Swapping residues on a nanobody against a DUF4259 protein

The surface covered by this nanobody was largely helical and strongly acidic, with aspartates and glutamates surrounding a few hydrophobic side chains and loops lining its edge. It belongs to a DUF4259 domain-containing protein from Bacteroidota, and the sequence used may be just one domain of that protein.

Target sequence: MGTWSYKALDSDNGLDVIDFIEEYVSSKYPTLESIELNLWDLIVAMKEGDLLGESFEYVDFLFDNSAIALAELYFMFMDHGVIDYESDDDNLNLKKRIKSLTVNSDALEFMLHCLTDIKEGKPDMDGEEREILEIWEDSPEWKEHLNSLIVRLNNEIAKKSNS

Starting nanobody: QVQLVESGGGLVQPGGSLRLSCAASGFRFKPRRFNWYRQVPGQGLEWVTSIGFFGNAKYADSVKGRFTVSRDNPKSTVSLQMNSLKPEDTGVYYCMARLFGSREGEHWGQGTQVTVSS

Backbone model:
């Protein structure tokens, strides 16, 4: 398994998510100007590309790890103001290109739903135990990380409900 | 079960054309970047081209302008149109995708032979 920490982004699949986002940004915004990334539009593109599947019935490791990676990227931006991934090709340089990120209730609720299903052990697309739980069952750091992301997503949703 | 199956190779004269196909199964096709590699006699494995979900293609300098990669997401196939073929394009052409999770690693087809000779 190609991972180097408990974070979904610190994995070979995490790098694939980054590659997908780089291609999405360069395809949708062909000029080199800074952009506002709409998170729901990105989620829809990831679902159309089967990184997130079009239904919960097609849930596998790729789906779960991609959903966690998306939440990690959202909070990376909220915490640091950047998506901290660079590329020698300026068209693919997310750190330089993404200067703002918009999020709506649909995006937040989608991410919360996905991560909550992982935490609760909802069966995968074949009715079996989710592969990501088998991989991380002995990691308290991973479980704490997942719980932290869920708590933070709940807080973001609560803020929008009160506004 | 993960499978990549190349087809469409053959014998062609210099200046001719061939169209290779890679049929993929056993994994989610759409999110994957697909690669074509070739094994040229007397040389190592050489990257030829890649294509992502959005159709963004990259090419090795040696094939740029002559080769066109495309994908058909509904049919789970990747194609390589090879025009203006040269004897140095002779080799075994492989389709490759990298997967993660329990199927982690680079997955290669068996390859298809392309021979450019008069």
């Amino acid at each position: 398994m190609g991972t180097w920490s408990y974070k979904a982004l610190d994995s070979d699949n995490g790098l694939d998510v980054i590659d997908f986002i780089e291609e999405y940004v360069s395809s949708k915004y062909p000029t080199l100007e800074s952009i506002e990334l709409n998170l729901w539009d990105l989620i829809v593109a990831m679902k159309e590309g089967d990184l997130l599947g079009e239904s919960f019935e097609y849930v596998d490791f790729l789906f779960d790890n991609s959903a966690i990676a998306l939440a990690e990227l959202y909070f990376m931006f909220m915490d640091h103001g950047v998506i901290d991934y660079e590329s020698d090709d300026d068209n693919l340089n997310l750190k330089k290109r993404i200067k703002s990120l918009t999020v709506n209730s649909d995006a937040l609720e989608f991410m919360l739903h996905c991560l909550t299903d992982i935490k609760e052990g909802k069966p995968d697309m074949d009715g079996e135990e989710r592969e990501i739980l088998e991989i991380w069952e002995d990691s308290p750091e991973w479980k704490e990380h997942l719980n932290s992301l869920i708590v933070r997503l709940n807080n973001e949703i609560a803020k929008k409900s009160n506004s | 079960q993960v499978q990549l199956v190349e087809s469409g190779g053959g014998l062609v004269q210099p200046g001719g054309s061939l169209r290779l196909s890679c049929a993929a199964s056993g994994f989610r096709f759409k999110p994957r970047r697909f690669n074509w590699y070739r094994q040229v006699p007397g040389q190592g494995l050489e990257w030829v081209t890649s294509i992502g979900f959005f159709g963004n293609a990259k090419y090795a300098d040696s094939v740029k302008g002559r080769f066109t990669v495309s994908r058909d997401n509904p049919k789970s196939t990747v194609s390589l149109q090879m025009n203006s073929l040269k004897p140095e394009d002779t080799g075994v052409y492989y389709c490759m995708a990298r997967l993660f999770g329990s199927r982690e690693g680079e997955h290669w087809g068996q390859g298809t032979q392309v021979t450019v000779s008069s």

Every structure and binding outcome described here came from computation, not from measurement. Residues are numbered sequentially along each chain, without an antibody numbering scheme. In each round, a script made one or more swaps in the template, meaning the best nanobody so far, and the variant was compared with that template.

Round 1 combined P31W, F53W and F100Y, one swap in each binding loop. In CDR1, P31 had rested against the target's G49, D50, L51 and L62. In CDR2, F53 had lain on target F20, E48 and G49, with a backbone hydrogen bond to E23. In CDR3, F100 had covered target D12, N13, D16 and F61. Predicted binding was reduced. The variant could not be placed reliably on the target, so its contacts were unknown. All three side chains grew, which may have crowded the interface.

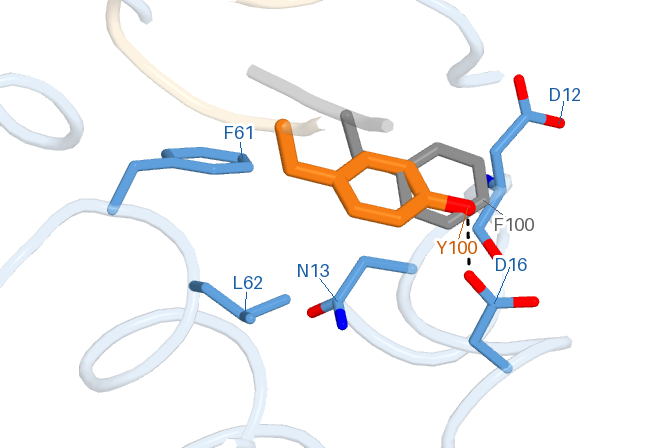
F100Y near target D12, N13, D16 and F61, with the old side chain in gray, the new one in orange and target residues in blue. In every panel, a dashed line is a polar contact in that particular model; a bond that most other predictions lack is treated as absent in the text.

Round 2 tried K30T, P31W and S102A. K30 had hydrogen bonded to the backbone of target E48 and leaned on G49 and D50, next door to P31, while S102 in CDR3 had hydrogen bonded to target E131. Computed binding went down, and no dependable pose emerged. Losing a positive charge beside acidic residues, losing proline's rigidity or losing the serine hydroxyl could each have contributed.

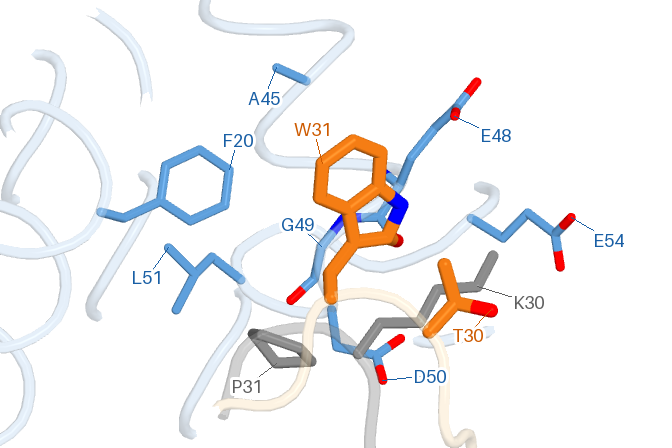
P31W and K30T beside target E48, G49, D50 and L51.

Round 3 made the single swap K58E, at a CDR2 position that had only grazed target L92. The variant was predicted to bind worse, and its position on the target was uncertain. So faint a contact did not explain the result, although reversing a charge can act at a distance.

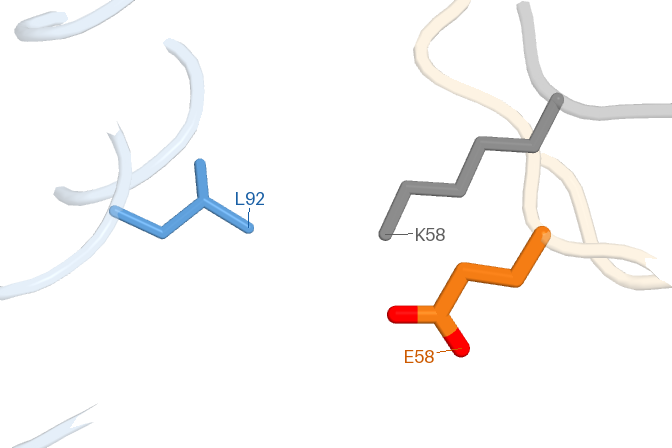
K58E with target L92.

Round 4 tested N56D in CDR2, where the asparagine had sat against target E23 and hydrogen bonded to S26. This swap was predicted to be damaging. No trustworthy contacts were available, but aspartate has nearly the shape of asparagine, which pointed to chemistry as the cause. It lacks the amide's hydrogen bond donor and would bring a negative charge up to the target's E23.

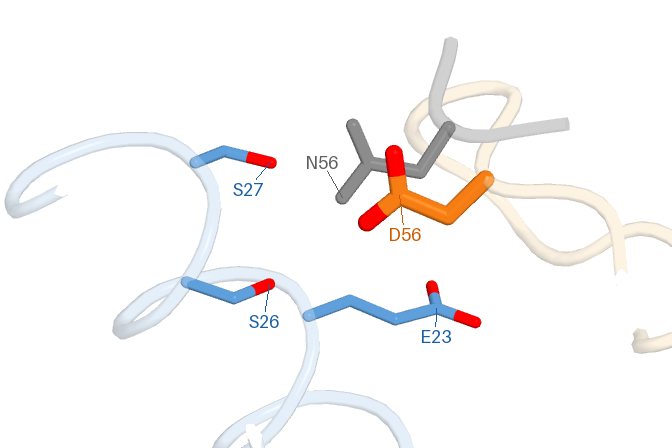
N56D near target E23, S26 and S27.

Round 5 brought together G52D, F54P and E104K. G52 had just brushed target E23. F54 had nestled among target F20, E23, Y24 and S27, its backbone hydrogen bonding to E23, and E104 in CDR3 had bonded to the backbone of target M1 and G2. The set was expected to reduce affinity, and the binding geometry was unresolved. Proline offers neither an aromatic ring nor a backbone NH, making F54P a plausible cause, though the other swaps could have shared the blame.

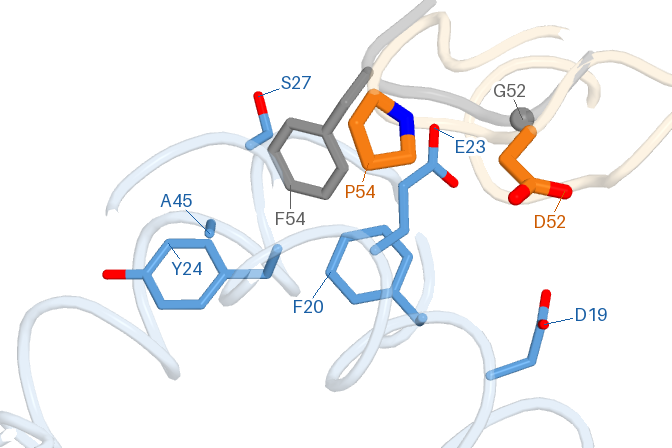
F54P and G52D near target F20, E23, Y24 and S27, with the variant laid onto the template's pose.

Round 6 paired F53Y with N56D and added S102V. The old residues had touched the target around F20, at E23 and S26, and at E131, respectively. Predicted binding was reduced, with no clear arrangement of the two chains. Since N56D had been unfavorable alone, little could be learned about its companions.

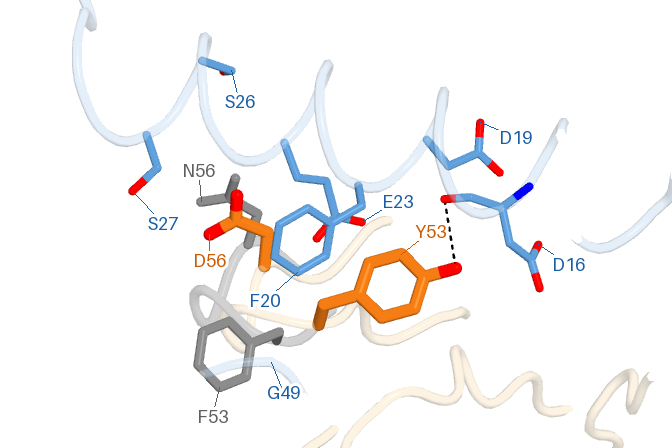
F53Y and N56D near target F20, E23, S26 and G49.

Round 7 examined R28N in CDR1. The arginine had formed a salt bridge with target D60, hydrogen bonded to the backbone of D50, and lain along D50 and Y58. Computed binding went down. The model gave no firm pose, but a short, neutral asparagine cannot form a salt bridge, so arginine's reach and charge probably mattered here.

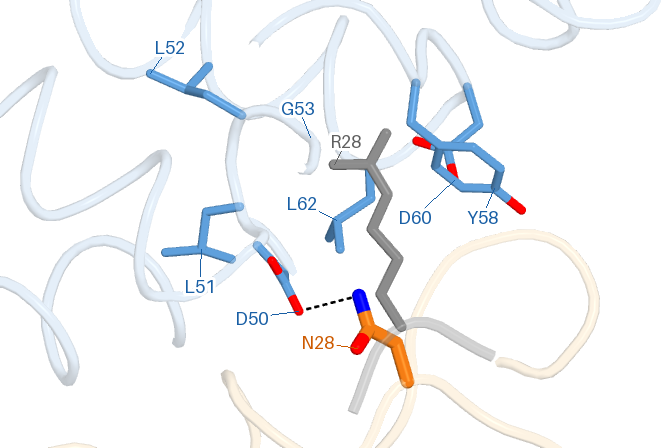
R28N near target D50, Y58 and D60.

Round 8 applied R28I, F53W and F100H, replacing the partner of target D60 and the rings that had rested on target F20 and around D16. This combination was predicted to bind worse and could not be positioned with confidence. Isoleucine also removed the charge at position 28, in keeping with round 7, but its effect was not separable from those of the ring changes.

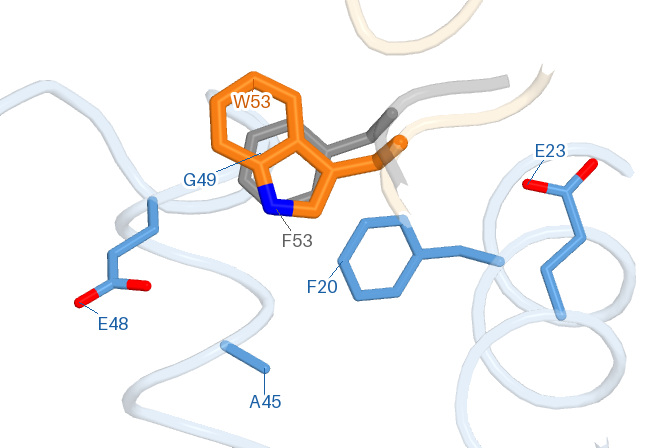
F53W among target F20, E23, A45, E48 and G49.

Round 9 changed only the proline that had lain against target G49, D50, L51 and L62, through P31E. The swap was expected to reduce affinity, and it left the pose in doubt. Both glutamate and the earlier tryptophan gave up a compact ring that restrains the backbone, which may have helped shape CDR1. Glutamate could also have been repelled by target D50.

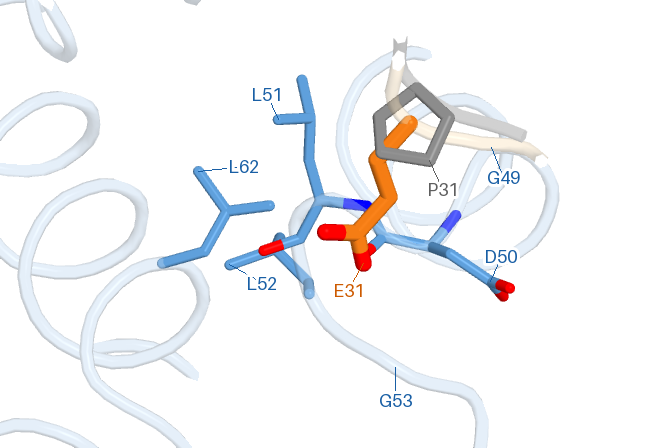
P31E near target G49, D50, L51 and L62, with the variant superimposed on the template's pose.

Round 10 stayed within CDR2, with F53Y, G55T and N56S. F53 had lain on target F20, G55 had skimmed E23, and N56 had bonded to S26. Together they were predicted to be damaging. Without a reliable complex, the cause stayed open: threonine might have strained a turn that suited glycine, or serine might have fallen short of the asparagine's partner.

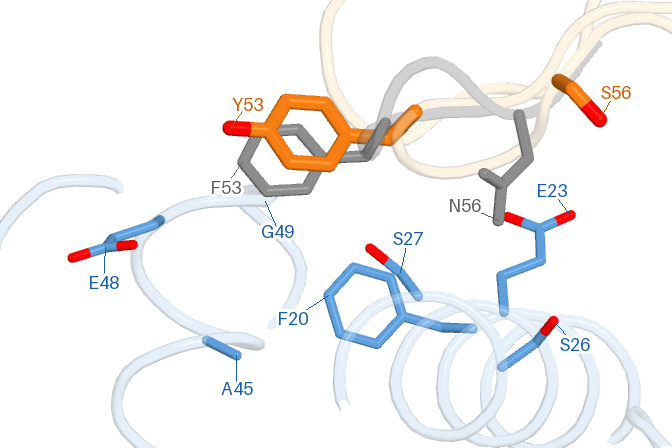
F53Y and N56S near target F20, E23, S26 and S27.

Round 11 introduced F53L, F100R and S102D, at the residues that had met the target around F20, around D16 and at E131. Computed binding went down, and the variant found no convincing pose. An arginine might seem a natural partner for target D12 and D16, but it arrived with an aspartate at the position facing E131 and with the loss of the F53 ring, either of which could have masked a benefit.

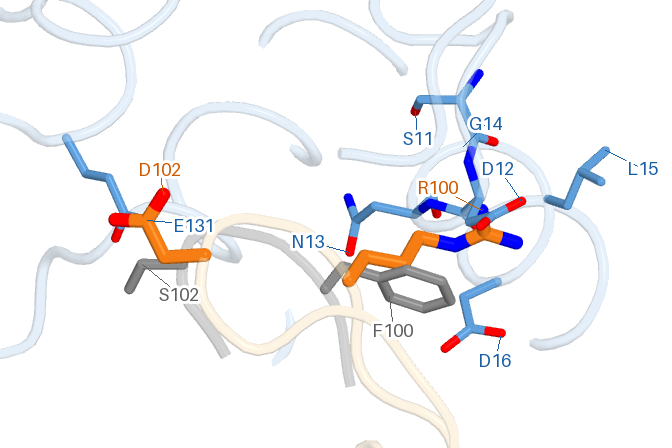
F100R and S102D near target D12, N13, D16 and E131, with the variant overlaid on the template's pose.

Round 12 tested S102Y alone, again replacing the serine that had hydrogen bonded to target E131. Predicted binding was essentially unchanged, and the template was kept. The tyrosine's contacts could not be established. Tolerance of so much larger a residue suggested that the serine's particular fit was not critical in this template.

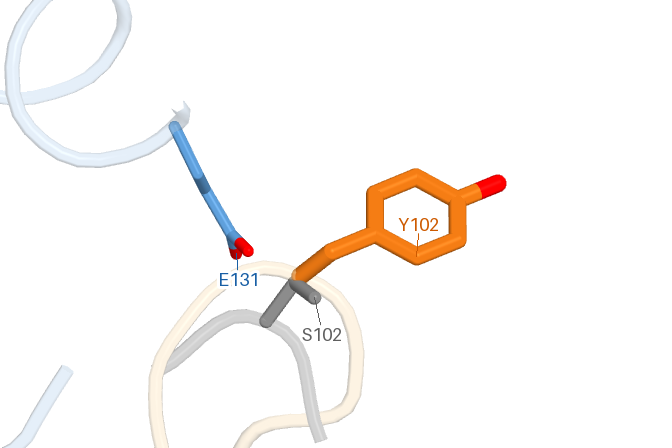
S102Y with target E131.

Round 13 added just a methyl group, through G52A, where the glycine had made glancing contact with target E23. The variant was predicted to bind worse, and its placement was unreliable. Position 52 may have had no room for a side chain, or may have needed glycine's backbone freedom, and either would also fit the G52D variant.

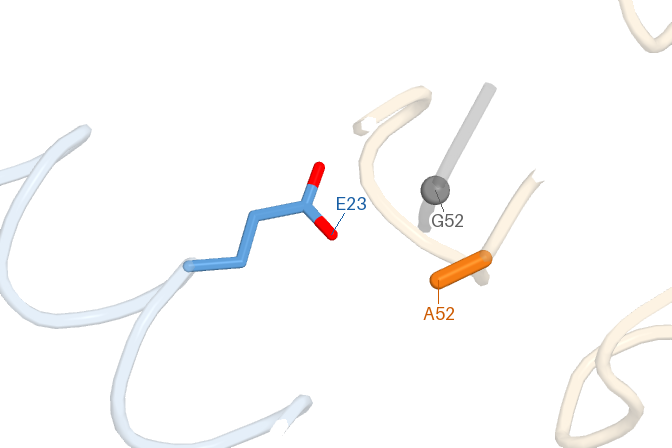
G52A with target E23.

Round 14 combined F29R, F100G and G101R. F29 in CDR1 had made no lasting contact, F100 had covered target D12, N13, D16 and F61, and G101 had lightly touched target F61 and E131. Predicted binding was greatly improved, and this variant became the template.

The nanobody shifted on the target. R29 formed a salt bridge with target D60, hydrogen bonded to the backbone of D50 and pressed against D50 and L62. R101 lay along target L15 and D16, with a backbone hydrogen bond to D16 and a salt bridge to D19, while G100 only skimmed D16. Elsewhere, the binder's K30 gained a salt bridge and a backbone hydrogen bond with target D50, and its R32 bonded to the backbone of target D16. The binder's R28 and P31 lost their hold on D50. The new arginines probably complemented the acidic surface, and removing the F100 ring may have let CDR3 settle, but no swap could be credited alone.

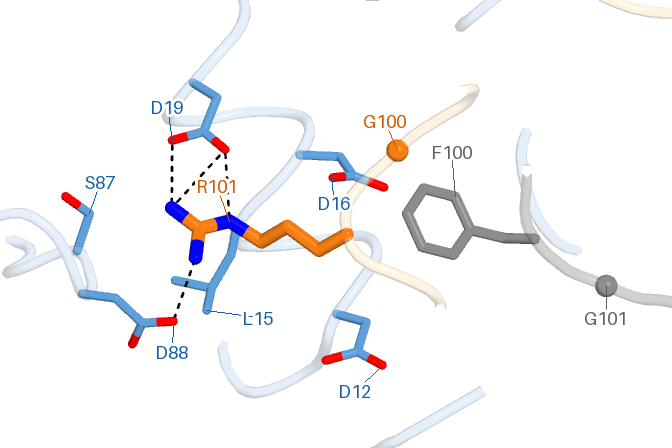
G101R and F100G near target D12, L15, D16 and D19, with the earlier binder laid onto the variant's pose.

Round 15 made the swap R29Y, replacing the arginine that had paired with target D60 and touched D50 and L62. Computed binding went up, and the tyrosine was carried forward. Y29 still lay against target D50 and L62, and now hydrogen bonded to D60. The binder's R28 gained a hydrogen bond to target Y58, and its S102 reached target N13 and D16. Position 29 evidently did not need a charge. Tyrosine probably offered a good surface for the leucine while reaching the aspartate with a hydroxyl, which the original phenylalanine lacked.

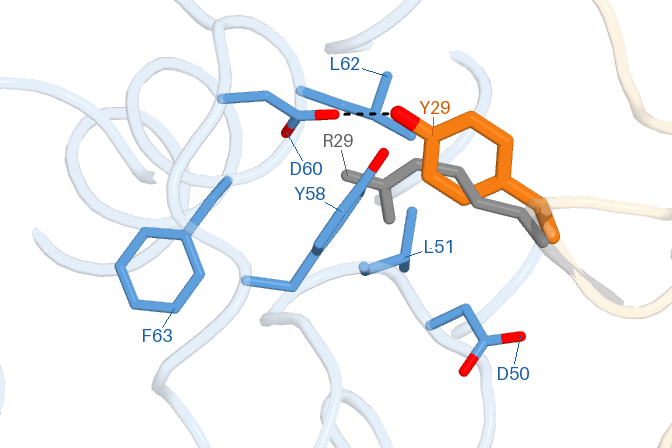
R29Y among target D50, D60, L62 and F63.

Round 16 tried R28N, G52S and R101T. In this template, R28 had leaned on and hydrogen bonded to target Y58, and G52 had brushed E23. R101 had stretched across target D12, L15 and D16, with its salt bridge to D19. Predicted binding was sharply reduced, and no credible pose remained. Threonine could not have kept that salt bridge, but R28N and a side chain at position 52 had each been unfavorable before, so the loss could not be assigned to R101T alone.

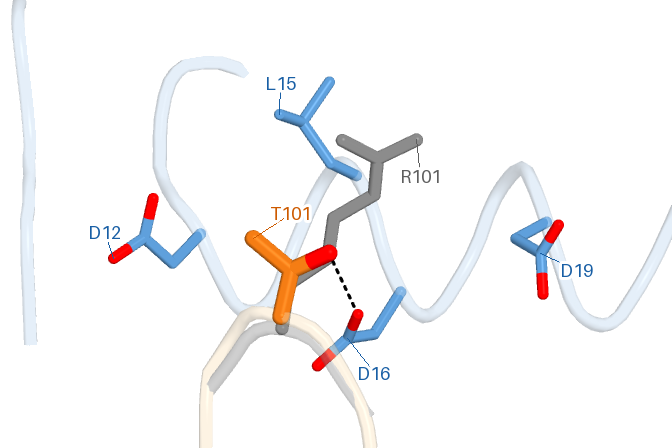
R101T near target D12, L15, D16 and D19.

Round 17 combined F27Y in CDR1, K58E in CDR2 and G105D in CDR3. None of the old residues had been in steady contact with the target. The set was predicted to be advantageous, and all three swaps were kept. The new residues made no steady contact either, so the interface did not explain the gain. K58E had been unfavorable alone in round 3, so either its effect depended on the template or its companions outweighed it.

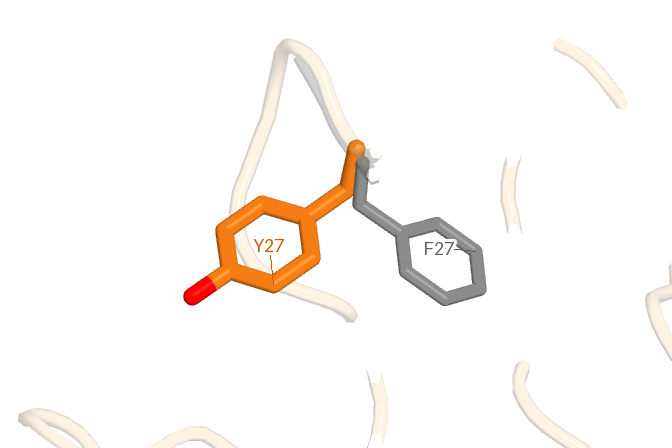
F27Y, with no target residue close enough to be drawn.

The round 17 design was the best overall, with a confidently modelled interface and far better predicted binding than the start. It differed from the starting nanobody by F27Y, F29Y, K58E, F100G, G101R and G105D.

Final nanobody: QVQLVESGGGLVQPGGSLRLSCAASGYRYKPRRFNWYRQVPGQGLEWVTSIGFFGNAEYADSVKGRFTVSRDNPKSTVSLQMNSLKPEDTGVYYCMARLGRSREDEHWGQGTQVTVSS

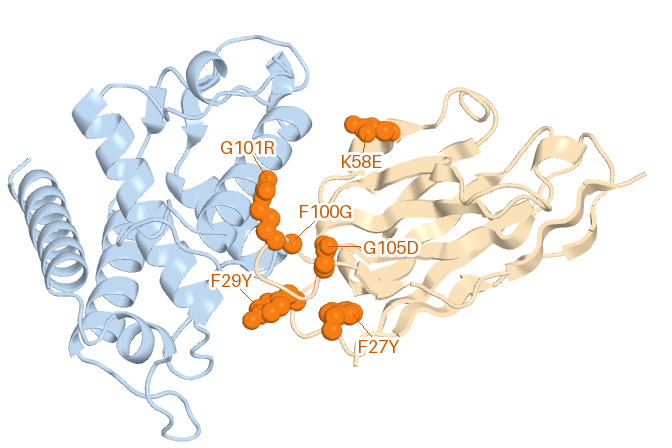
The whole final complex, with the target in pale blue, the binder in pale orange and side chains that differ from the start as orange spheres.

Taken together, the predictions favored positive charges placed where they could reach the target's carboxylates. In the final model, the binder's R28 paired with target D60, K30 with D50, R33 with E23, and R101 with D19. The binder's R32 and S102 hydrogen bonded to target D16, and its R103 to the backbone of target D50. Aromatic rings covered the hydrophobic patches: the binder's Y29 lay on target L62 and F63 while bonding to D60, and its F53 and F54 shared target F20, with F54 extending to Y24 and A45. The F53 and F54 rings were never changed in isolation, so their importance remained an inference.

The predictions also favored keeping the binder's P31, G52 and neutral N56, which bonded to target S26, and accepted glycine at position 100 alongside R101. They argued against shortening R28 to a neutral residue, adding a side chain at position 52, or placing acids at positions 31 and 56, close to the target's own. Acidic residues away from the interface could be accommodated, so where a charge sat appeared to matter more than the nanobody's net charge.